# Editing a minibinder against mitochondrial cardiolipin hydrolase

The target is mitochondrial cardiolipin hydrolase from Polyneoptera, possibly just one domain of it.

Target sequence: MFFTDKGVECKDDCYKKNICSKKEGCAYQNLRRLVNLFESSTKTLDICIYLLTSKQMAEAISKVKRKGVKVRIIADGDMSFCSGSQIDILRREGVFVRTKKSPFLMHHKFAIIDNNILINGSCNWTMQGLTGNWDNILVTSVPDIVQPYSEHFNMLWKEFSEQSVLRLI

Starting binder: SKKGKRIKIIMEFPFEDKDGNQLYIKFEFEVENDKKLIEKFEKLFEELDELLRKLKKNGVSLEEIRRILREKVKKFLKKL

In silico complex, binder last:
């Protein structure tokens, strides 16, 4: 999947109606494809993400969690609490979330579906990234590519810890 | 006015049991919406979070961690 700054020309209706006049690079059709991939999860969904603010992607994750899929998120500690982040909302819904205190960024942007499908790319899971940035996302089920990412995720999962939360209501 | 407006402060501290279940030690406070008071609770939160990390590293049981955190909160409330 390829994303360009021409994504700002796309309309929200492309996503809602699943109809787009653009033949290539439609940001909302790409978003639809990502949502459909997440919703295809049946057993596990493992996510490493720097910044997640897309409500459509967060809702897809929440939906598969409600279906009984084991969802694990490794997130950046600082970005998890930035304005618009969906990470805390997902955590309160029972999604397992781990972070690490570090001066360095957890800058990955990948997901592993059922230990079988890898989604990996340059794109933060934000509407700006999906509509305005030059970004790419590779989707593959090649075992020799997917398996190292699963091993790396599990290593990070052991290294990172669950985050304490303070809320003011 | 302070008299009609209160806020809830909710603190959640994660713990994973021996079976892999995600559990939380929760504290809930209802306080006046006062900036200085809220800052004291924010400092308490940071102190409790640091203490939790140390206790987990040392293999302290959930029951003991809960007791230790509760005692810290109890002492904090007496000093308000």

Every structure and every effect on binding described here comes from computation, not from experiment.

1. The first candidate makes the edits K8E and F15M, both in the binder's first strand. Predicted affinity is essentially unchanged from the starting design, which remains the reference, the best design so far. Neither sequence settles into a reliable position on the target, so the charge reversal and the lost aromatic ring cannot be tied to any contact.

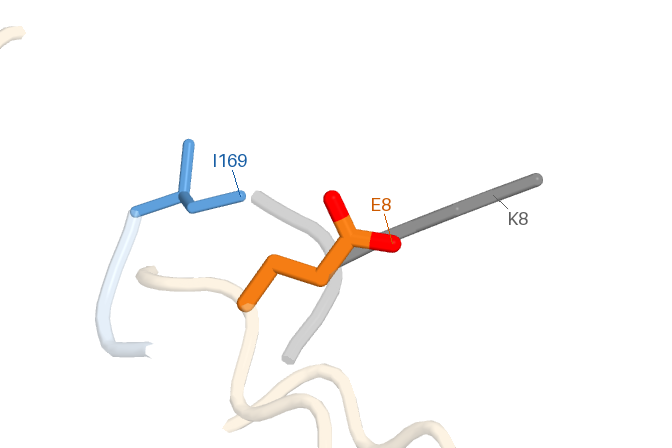
K8E near target I169, with the old side chain in gray, the new one in orange and the target in blue. Each close-up shows one of several predicted models, with close polar atoms joined by dashes; the text counts only contacts that most of the models share.

2. Next come I7S in the first strand and E46L in the first helix. The candidate ties with the reference in silico and is set aside. One site becomes more polar and the other more hydrophobic, but the binding mode is still unresolved.

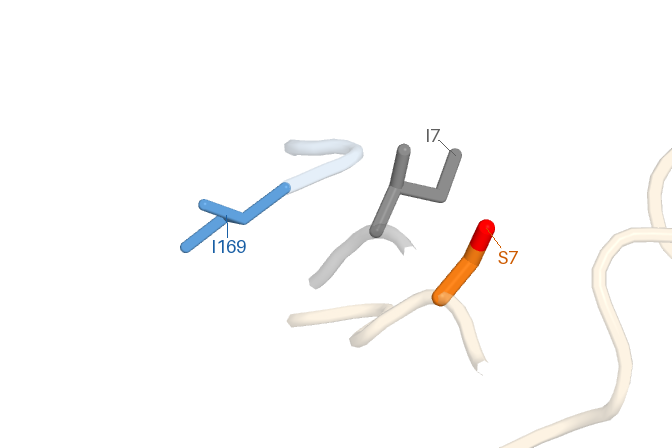
I7S, shown with target I169.

3. I9V shortens a hydrophobic side chain in the first strand, and Q22S shortens a polar one in the second. By the score, the pair makes no real difference. The binder's placement stays uncertain, and neither edit is kept.

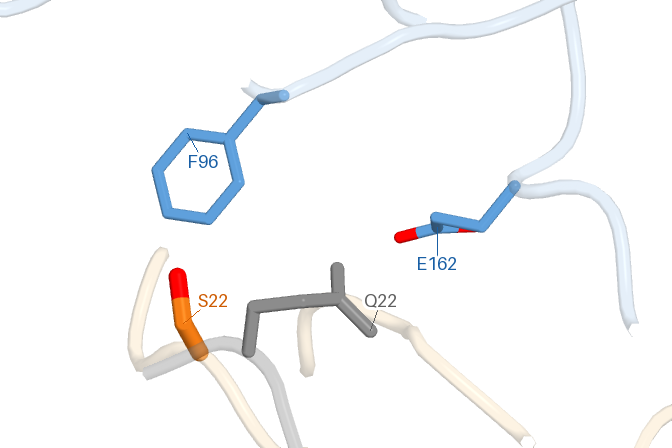
Q22S, with target F96 and E162.

4. K75R and K78A both fall in the second helix. They are predicted to leave binding about where it was, so the reference stands. Exchanging one positive group for another and removing a neighboring one yields no trustworthy docking.

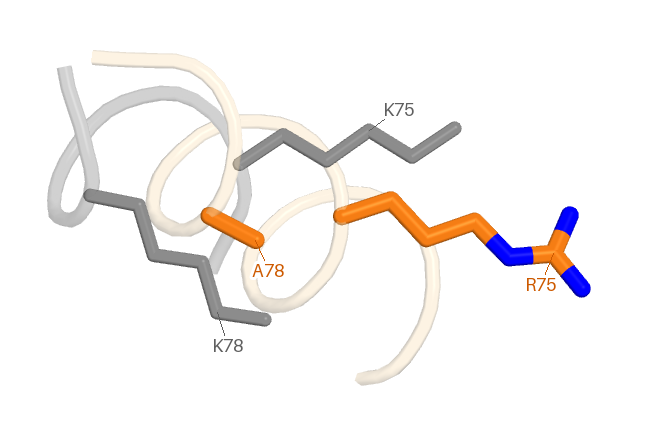
K75R and K78A, with no target residue close enough to draw.

5. I9E and P14K put charges into the first strand. This candidate underperforms in silico and is dropped. Glutamate is generally a poorer strand residue than isoleucine, but with neither design reliably docked, contacts cannot explain the decline.

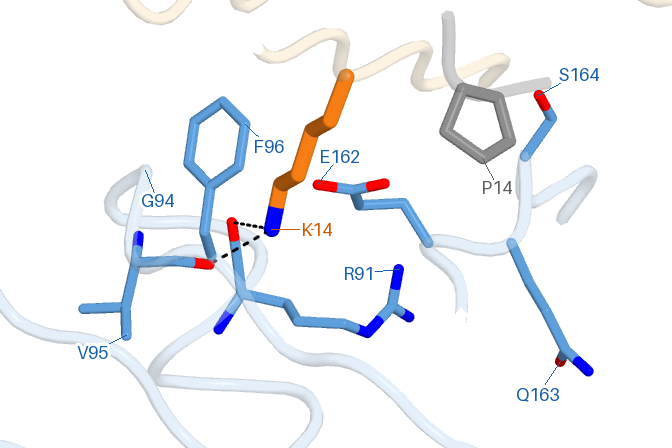
P14K among target residues including F96, E162, Q163 and S164.

6. F15V in the first strand is paired with Y24F in the second. Predicted affinity increases, and this becomes the reference. The binder now takes up a credible position, with F24 resting against target R91 and V15 making no lasting contact. A ring without its hydroxyl may suit the hydrocarbon stem of that arginine, while valine may favor the strand's shape. Either edit could be responsible.

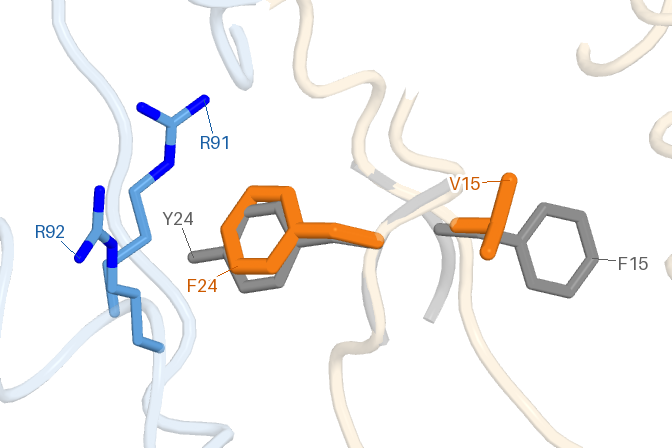
Y24F and F15V with target R91 and R92, the old binder overlaid on the new pose.

7. The edits are I10L in the first strand and K56L in the first helix. The result is inferior by the score and is discarded. In the reference, I10 forms a backbone hydrogen bond with target R167 and leans on I169, while K56 makes a salt bridge with target E162. The candidate has no dependable pose. Leucine cannot make that salt bridge and favors strands less than isoleucine does, so both edits are plausible causes.

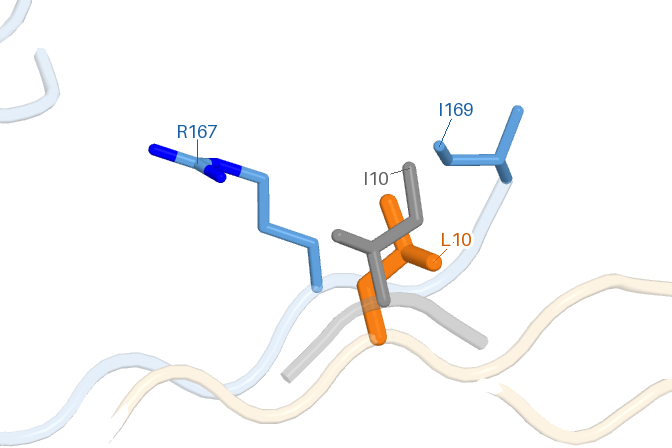
I10L beside target R167 and I169.

8. Q22E, in the second strand, is tried alone. It is predicted to weaken binding and is not kept. Q22 lies against target G94 and F96 and hydrogen-bonds to the backbone of V95, whereas with E22 the docking becomes uncertain. Glutamate has nearly the same shape, which points to chemistry: it lacks the amide's hydrogen-bond donor and brings a negative charge to an aromatic patch near target E162.

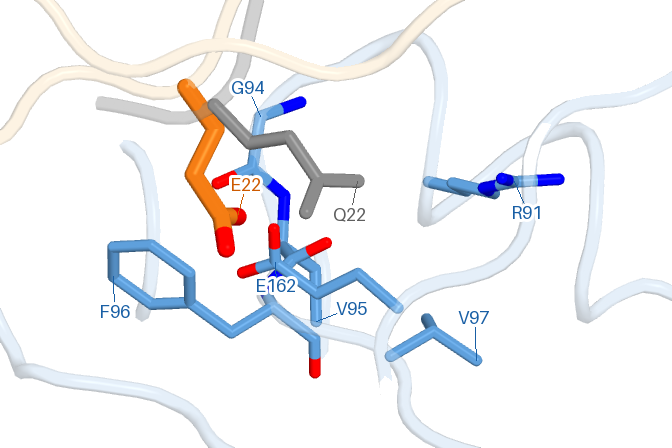
Q22E near target G94, V95, F96 and E162, with the variant overlaid on the earlier design's pose.

9. This candidate combines K8R in the first strand with L52Y in the first helix. It performs on a par with the reference in silico, and the reference stays. R8 retains the backbone hydrogen bond that K8 makes with target I169, as one might expect when a bond does not involve the side chain. L52 only grazes target S164, and Y52 does little more, brushing E162 as well. Binder D49 loses its close fit against S164.

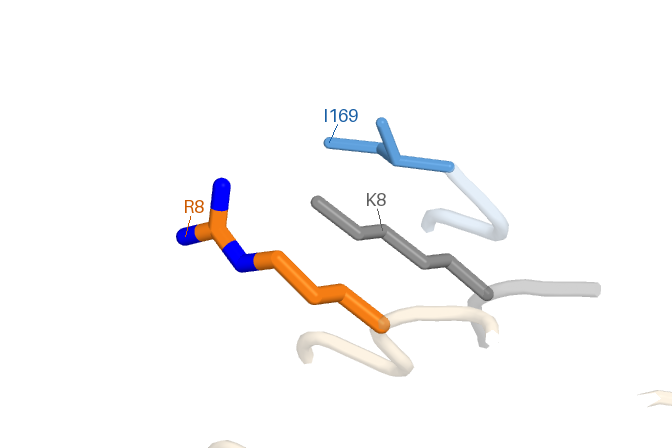
K8R next to target I169.

10. K8E returns, this time with D49Y in the first helix. Predicted affinity decreases sharply, and both edits are dropped. The reference has K8 bonded through its backbone to target I169, and D49 nestled against and hydrogen-bonded to S164. The candidate can no longer be placed reliably. A bulky tyrosine may crowd the serine, though the charge reversal at position 8 could also contribute.

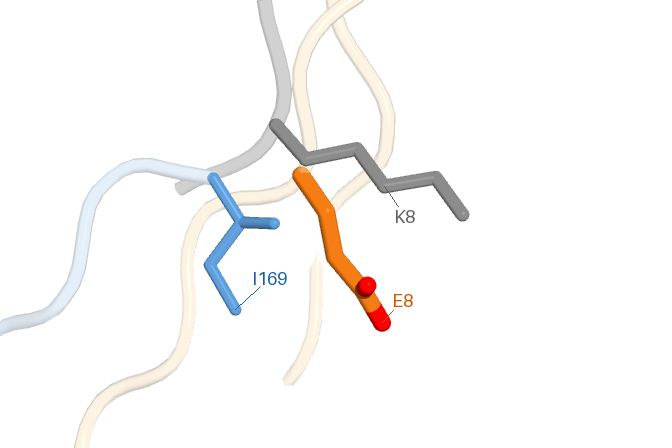
K8E, shown with target I169.

11. F24M replaces a ring in the second strand with a flexible chain. It outperforms the reference in silico and takes its place. F24 sat firmly against target R91, while M24 only skims R91 and F96, so the direct contacts do not explain the gain. Elsewhere, binder P14 moves from target S164 onto F96, and binder E16 gains a hydrogen bond to W157 while nearing the like-charged E162. Binder E12 loses its salt bridge to R92. Methionine may let the strands settle into a better overall fit.

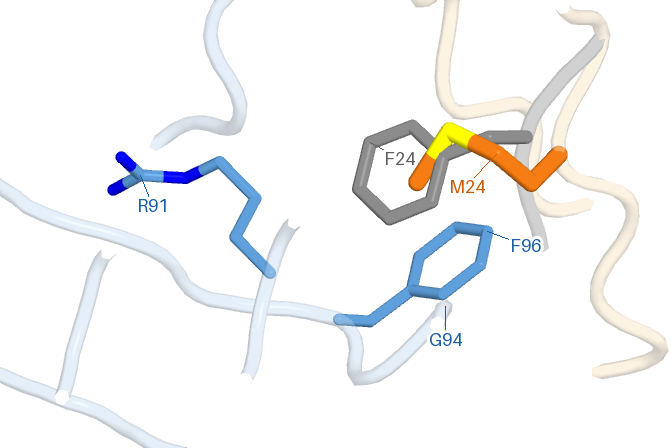
F24M with target R91, G94 and F96, the old binder overlaid on the new pose.

12. L23S in the second strand comes with F45W in the first helix. The pair is inferior by the score and is left behind. Position 23 has only marginal contact with target F96 either way. W45 covers target S164, V165 and L166 as F45 does, and adds a hydrogen bond to the backbone of V165. These contacts do not account for the loss. Serine may support the binder's fold less well than leucine, or the larger ring may fit awkwardly.

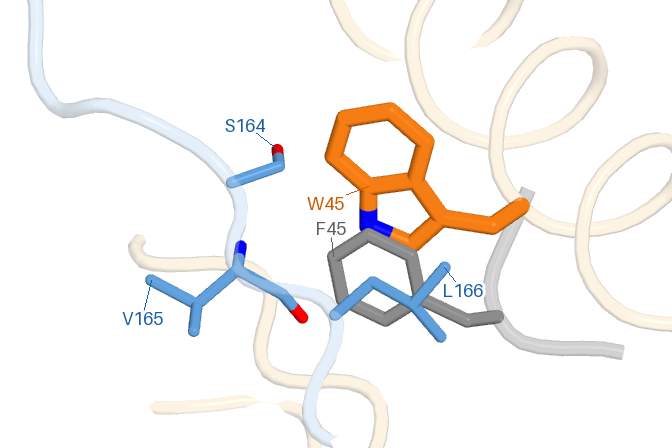
F45W against target S164, V165 and L166.

13. Here the edits are Q22N in the second strand and E42R in the first helix. They are predicted to weaken binding substantially, and the reference holds. Q22 touches target K70 and F96, while the shorter N22 keeps F96, gives up K70 and hydrogen-bonds to E162. R42 meets target L166 just as E42 does. Binder P14 slips from F96 back to S164, and the hydrogen bonds from binder E16 to W157 and from binder G20 to K70 disappear. That rearrangement probably outweighs the new bond, though neither edit is isolated.

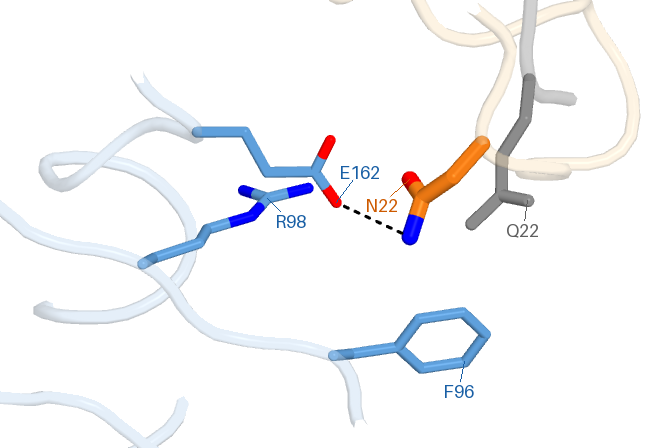
Q22N with target F96, R98 and E162, the old binder overlaid on the new pose.

14. E12F in the first strand is combined with Q22E in the second. The candidate underperforms by a wide margin in silico and is discarded. In the reference, E12 has a backbone hydrogen bond to target V165 and a salt bridge to R167, and Q22 lies against K70 and F96. The edited binder has no convincing pose. Q22E was already unfavorable alone, so this result says little about phenylalanine at position 12.

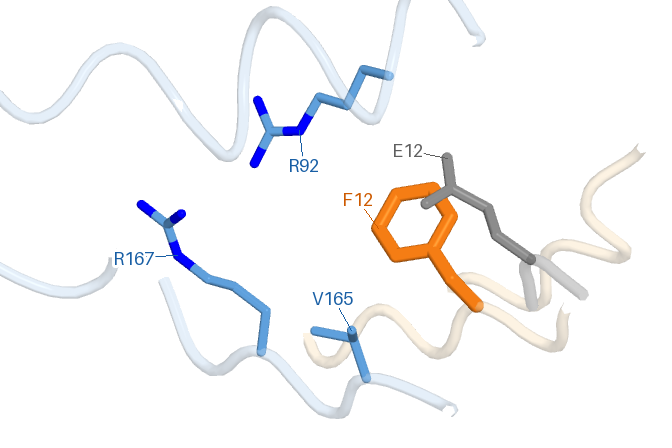
E12F near target R92, V165 and R167.

15. I9F enlarges a first-strand residue, and M24L puts a branched side chain in the second strand. Predicted affinity decreases, so neither is kept. I9 contacts target L168, and F9 reaches L166 as well. Binder I7 also gains L168, but the helix residues I38 and E42 lose L168 and L166, respectively, suggesting that the ring displaces the helix. Position 24 remains a glancing contact, shifting from target R91 and F96 to G94 and F96, and its share of the loss is unclear.

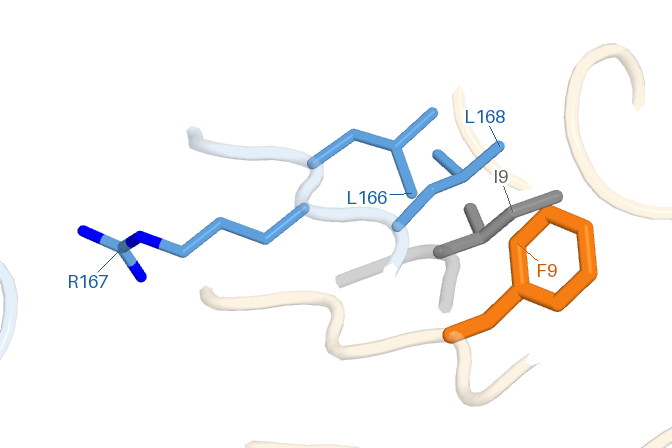
I9F alongside target L166, R167 and L168.

16. K8I in the first strand accompanies F45H in the first helix. This candidate is far inferior by the score and is dropped. The reference pairs K8's backbone with target I169 and spreads F45 across S164, V165 and L166, but the candidate's docking is unresolved. Isoleucine can still make a backbone bond, which casts suspicion on the smaller, more polar histidine over a largely hydrophobic surface. The two effects are not separated, however.

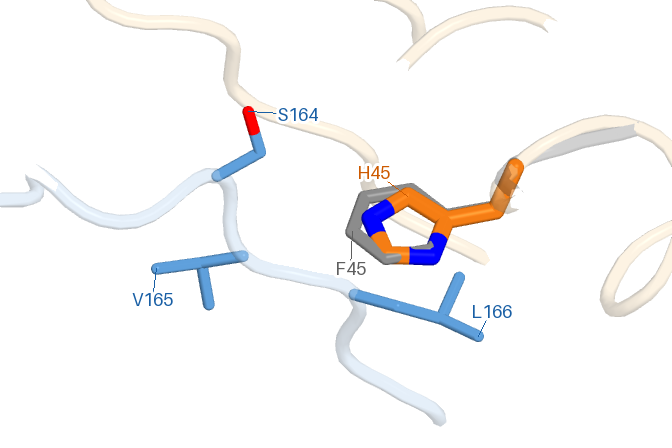
F45H by target S164, V165 and L166, with the variant overlaid on the earlier design's pose.

17. E12F is tried again, now with E32K in the second strand. The pair is predicted to strengthen binding and becomes the reference. F12 gives up the salt bridge to target R167, keeps the backbone bond to V165, and fits against R91, R92 and V165. Arginine's long stem and flat charged group can both accommodate an aromatic ring. Binder M24 closes in on target G94 and F96, and binder E16 trades its W157 hydrogen bond for a salt bridge with K70. Position 32 has no persistent target contact before or after, so F12 is the likelier contributor, though an indirect effect of K32 remains possible.

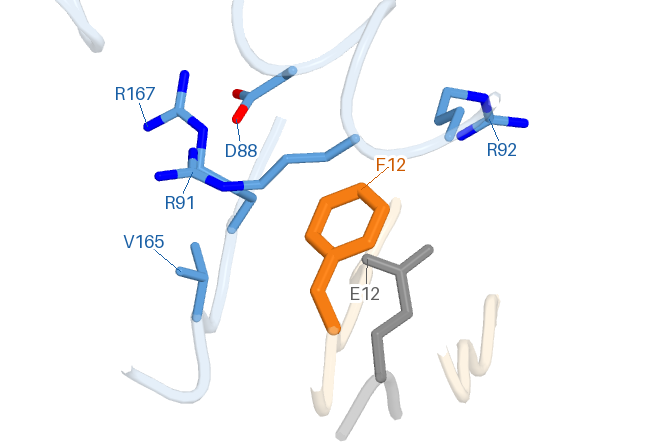
E12F among target D88, R91, R92, V165 and R167.

18. K3H changes a loop residue, and K26T changes one in the second strand. The candidate is superior by the score, and both edits are carried forward. Position 3 has no stable contact with the target in either form. K26 just reaches target R92, while T26 stays clear. Binder F12 now also meets target D88, and M24 rests against R91. Removing a positive charge near R92 may let the sheet sit closer, and threonine suits strands, but H3 could play a part too.

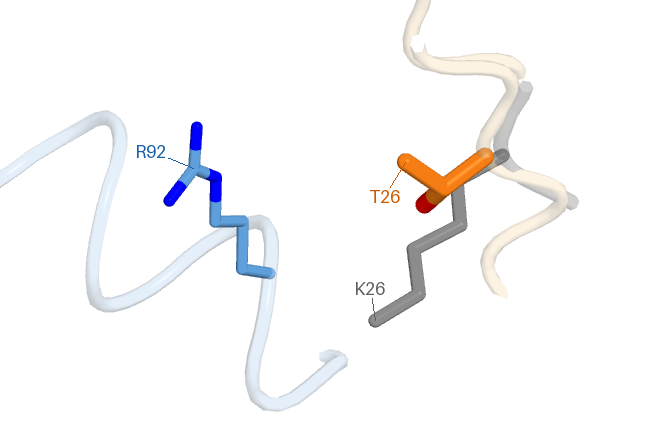
K26T, shown with target R92.

The best design overall is candidate 18, which far outperforms the start in silico and has a confidently modelled interface. It differs from the start by K3H, E12F, F15V, Y24M, K26T and E32K.

Final binder: SKHGKRIKIIMFFPVEDKDGNQLMITFEFEVKNDKKLIEKFEKLFEELDELLRKLKKNGVSLEEIRRILREKVKKFLKKL

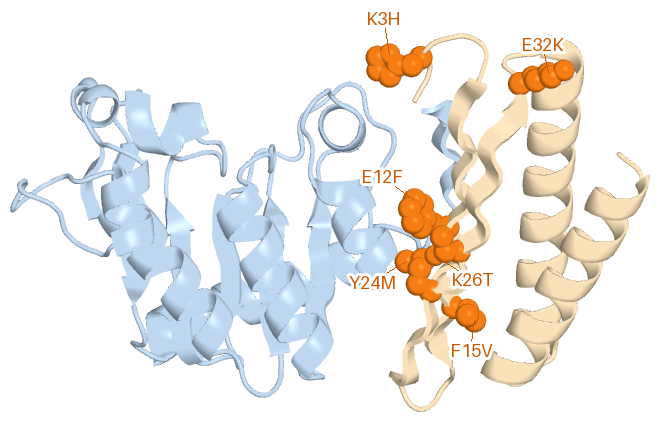
The final complex, with the target in pale blue, the binder in pale orange and the side chains that differ from the start as orange spheres.

The predictions favor a binder that pairs a strand with the target's C-terminal strand. Binder K8, I10 and F12 make backbone hydrogen bonds to target I169, R167 and V165. Hydrophobic side chains support the pairing, with binder I9 and I38 against target L168, M11 against L166 and F13 against S164. From the first helix, E42 also meets L166, F45 covers S164 through L166, and D49 hydrogen-bonds to S164.

Beside that strand, the target's patch around R91, R92 and F96 is predicted to suit mostly uncharged partners: an aromatic ring at binder position 12, proline at 14, glutamine at 22 and a flexible methionine at 24. Binder E16 and E28 add salt bridges to target K70 and R92, although E16 also sits near the like-charged E162.

The clearest thing to avoid, by the score, is glutamate at binder position 22. Asparagine there, a ring or charge at 9, tryptophan or histidine at 45 and tyrosine at 49 also appear in less favorable candidates, but only alongside other edits. A positive charge at 26, close to target R92, may likewise be best left out.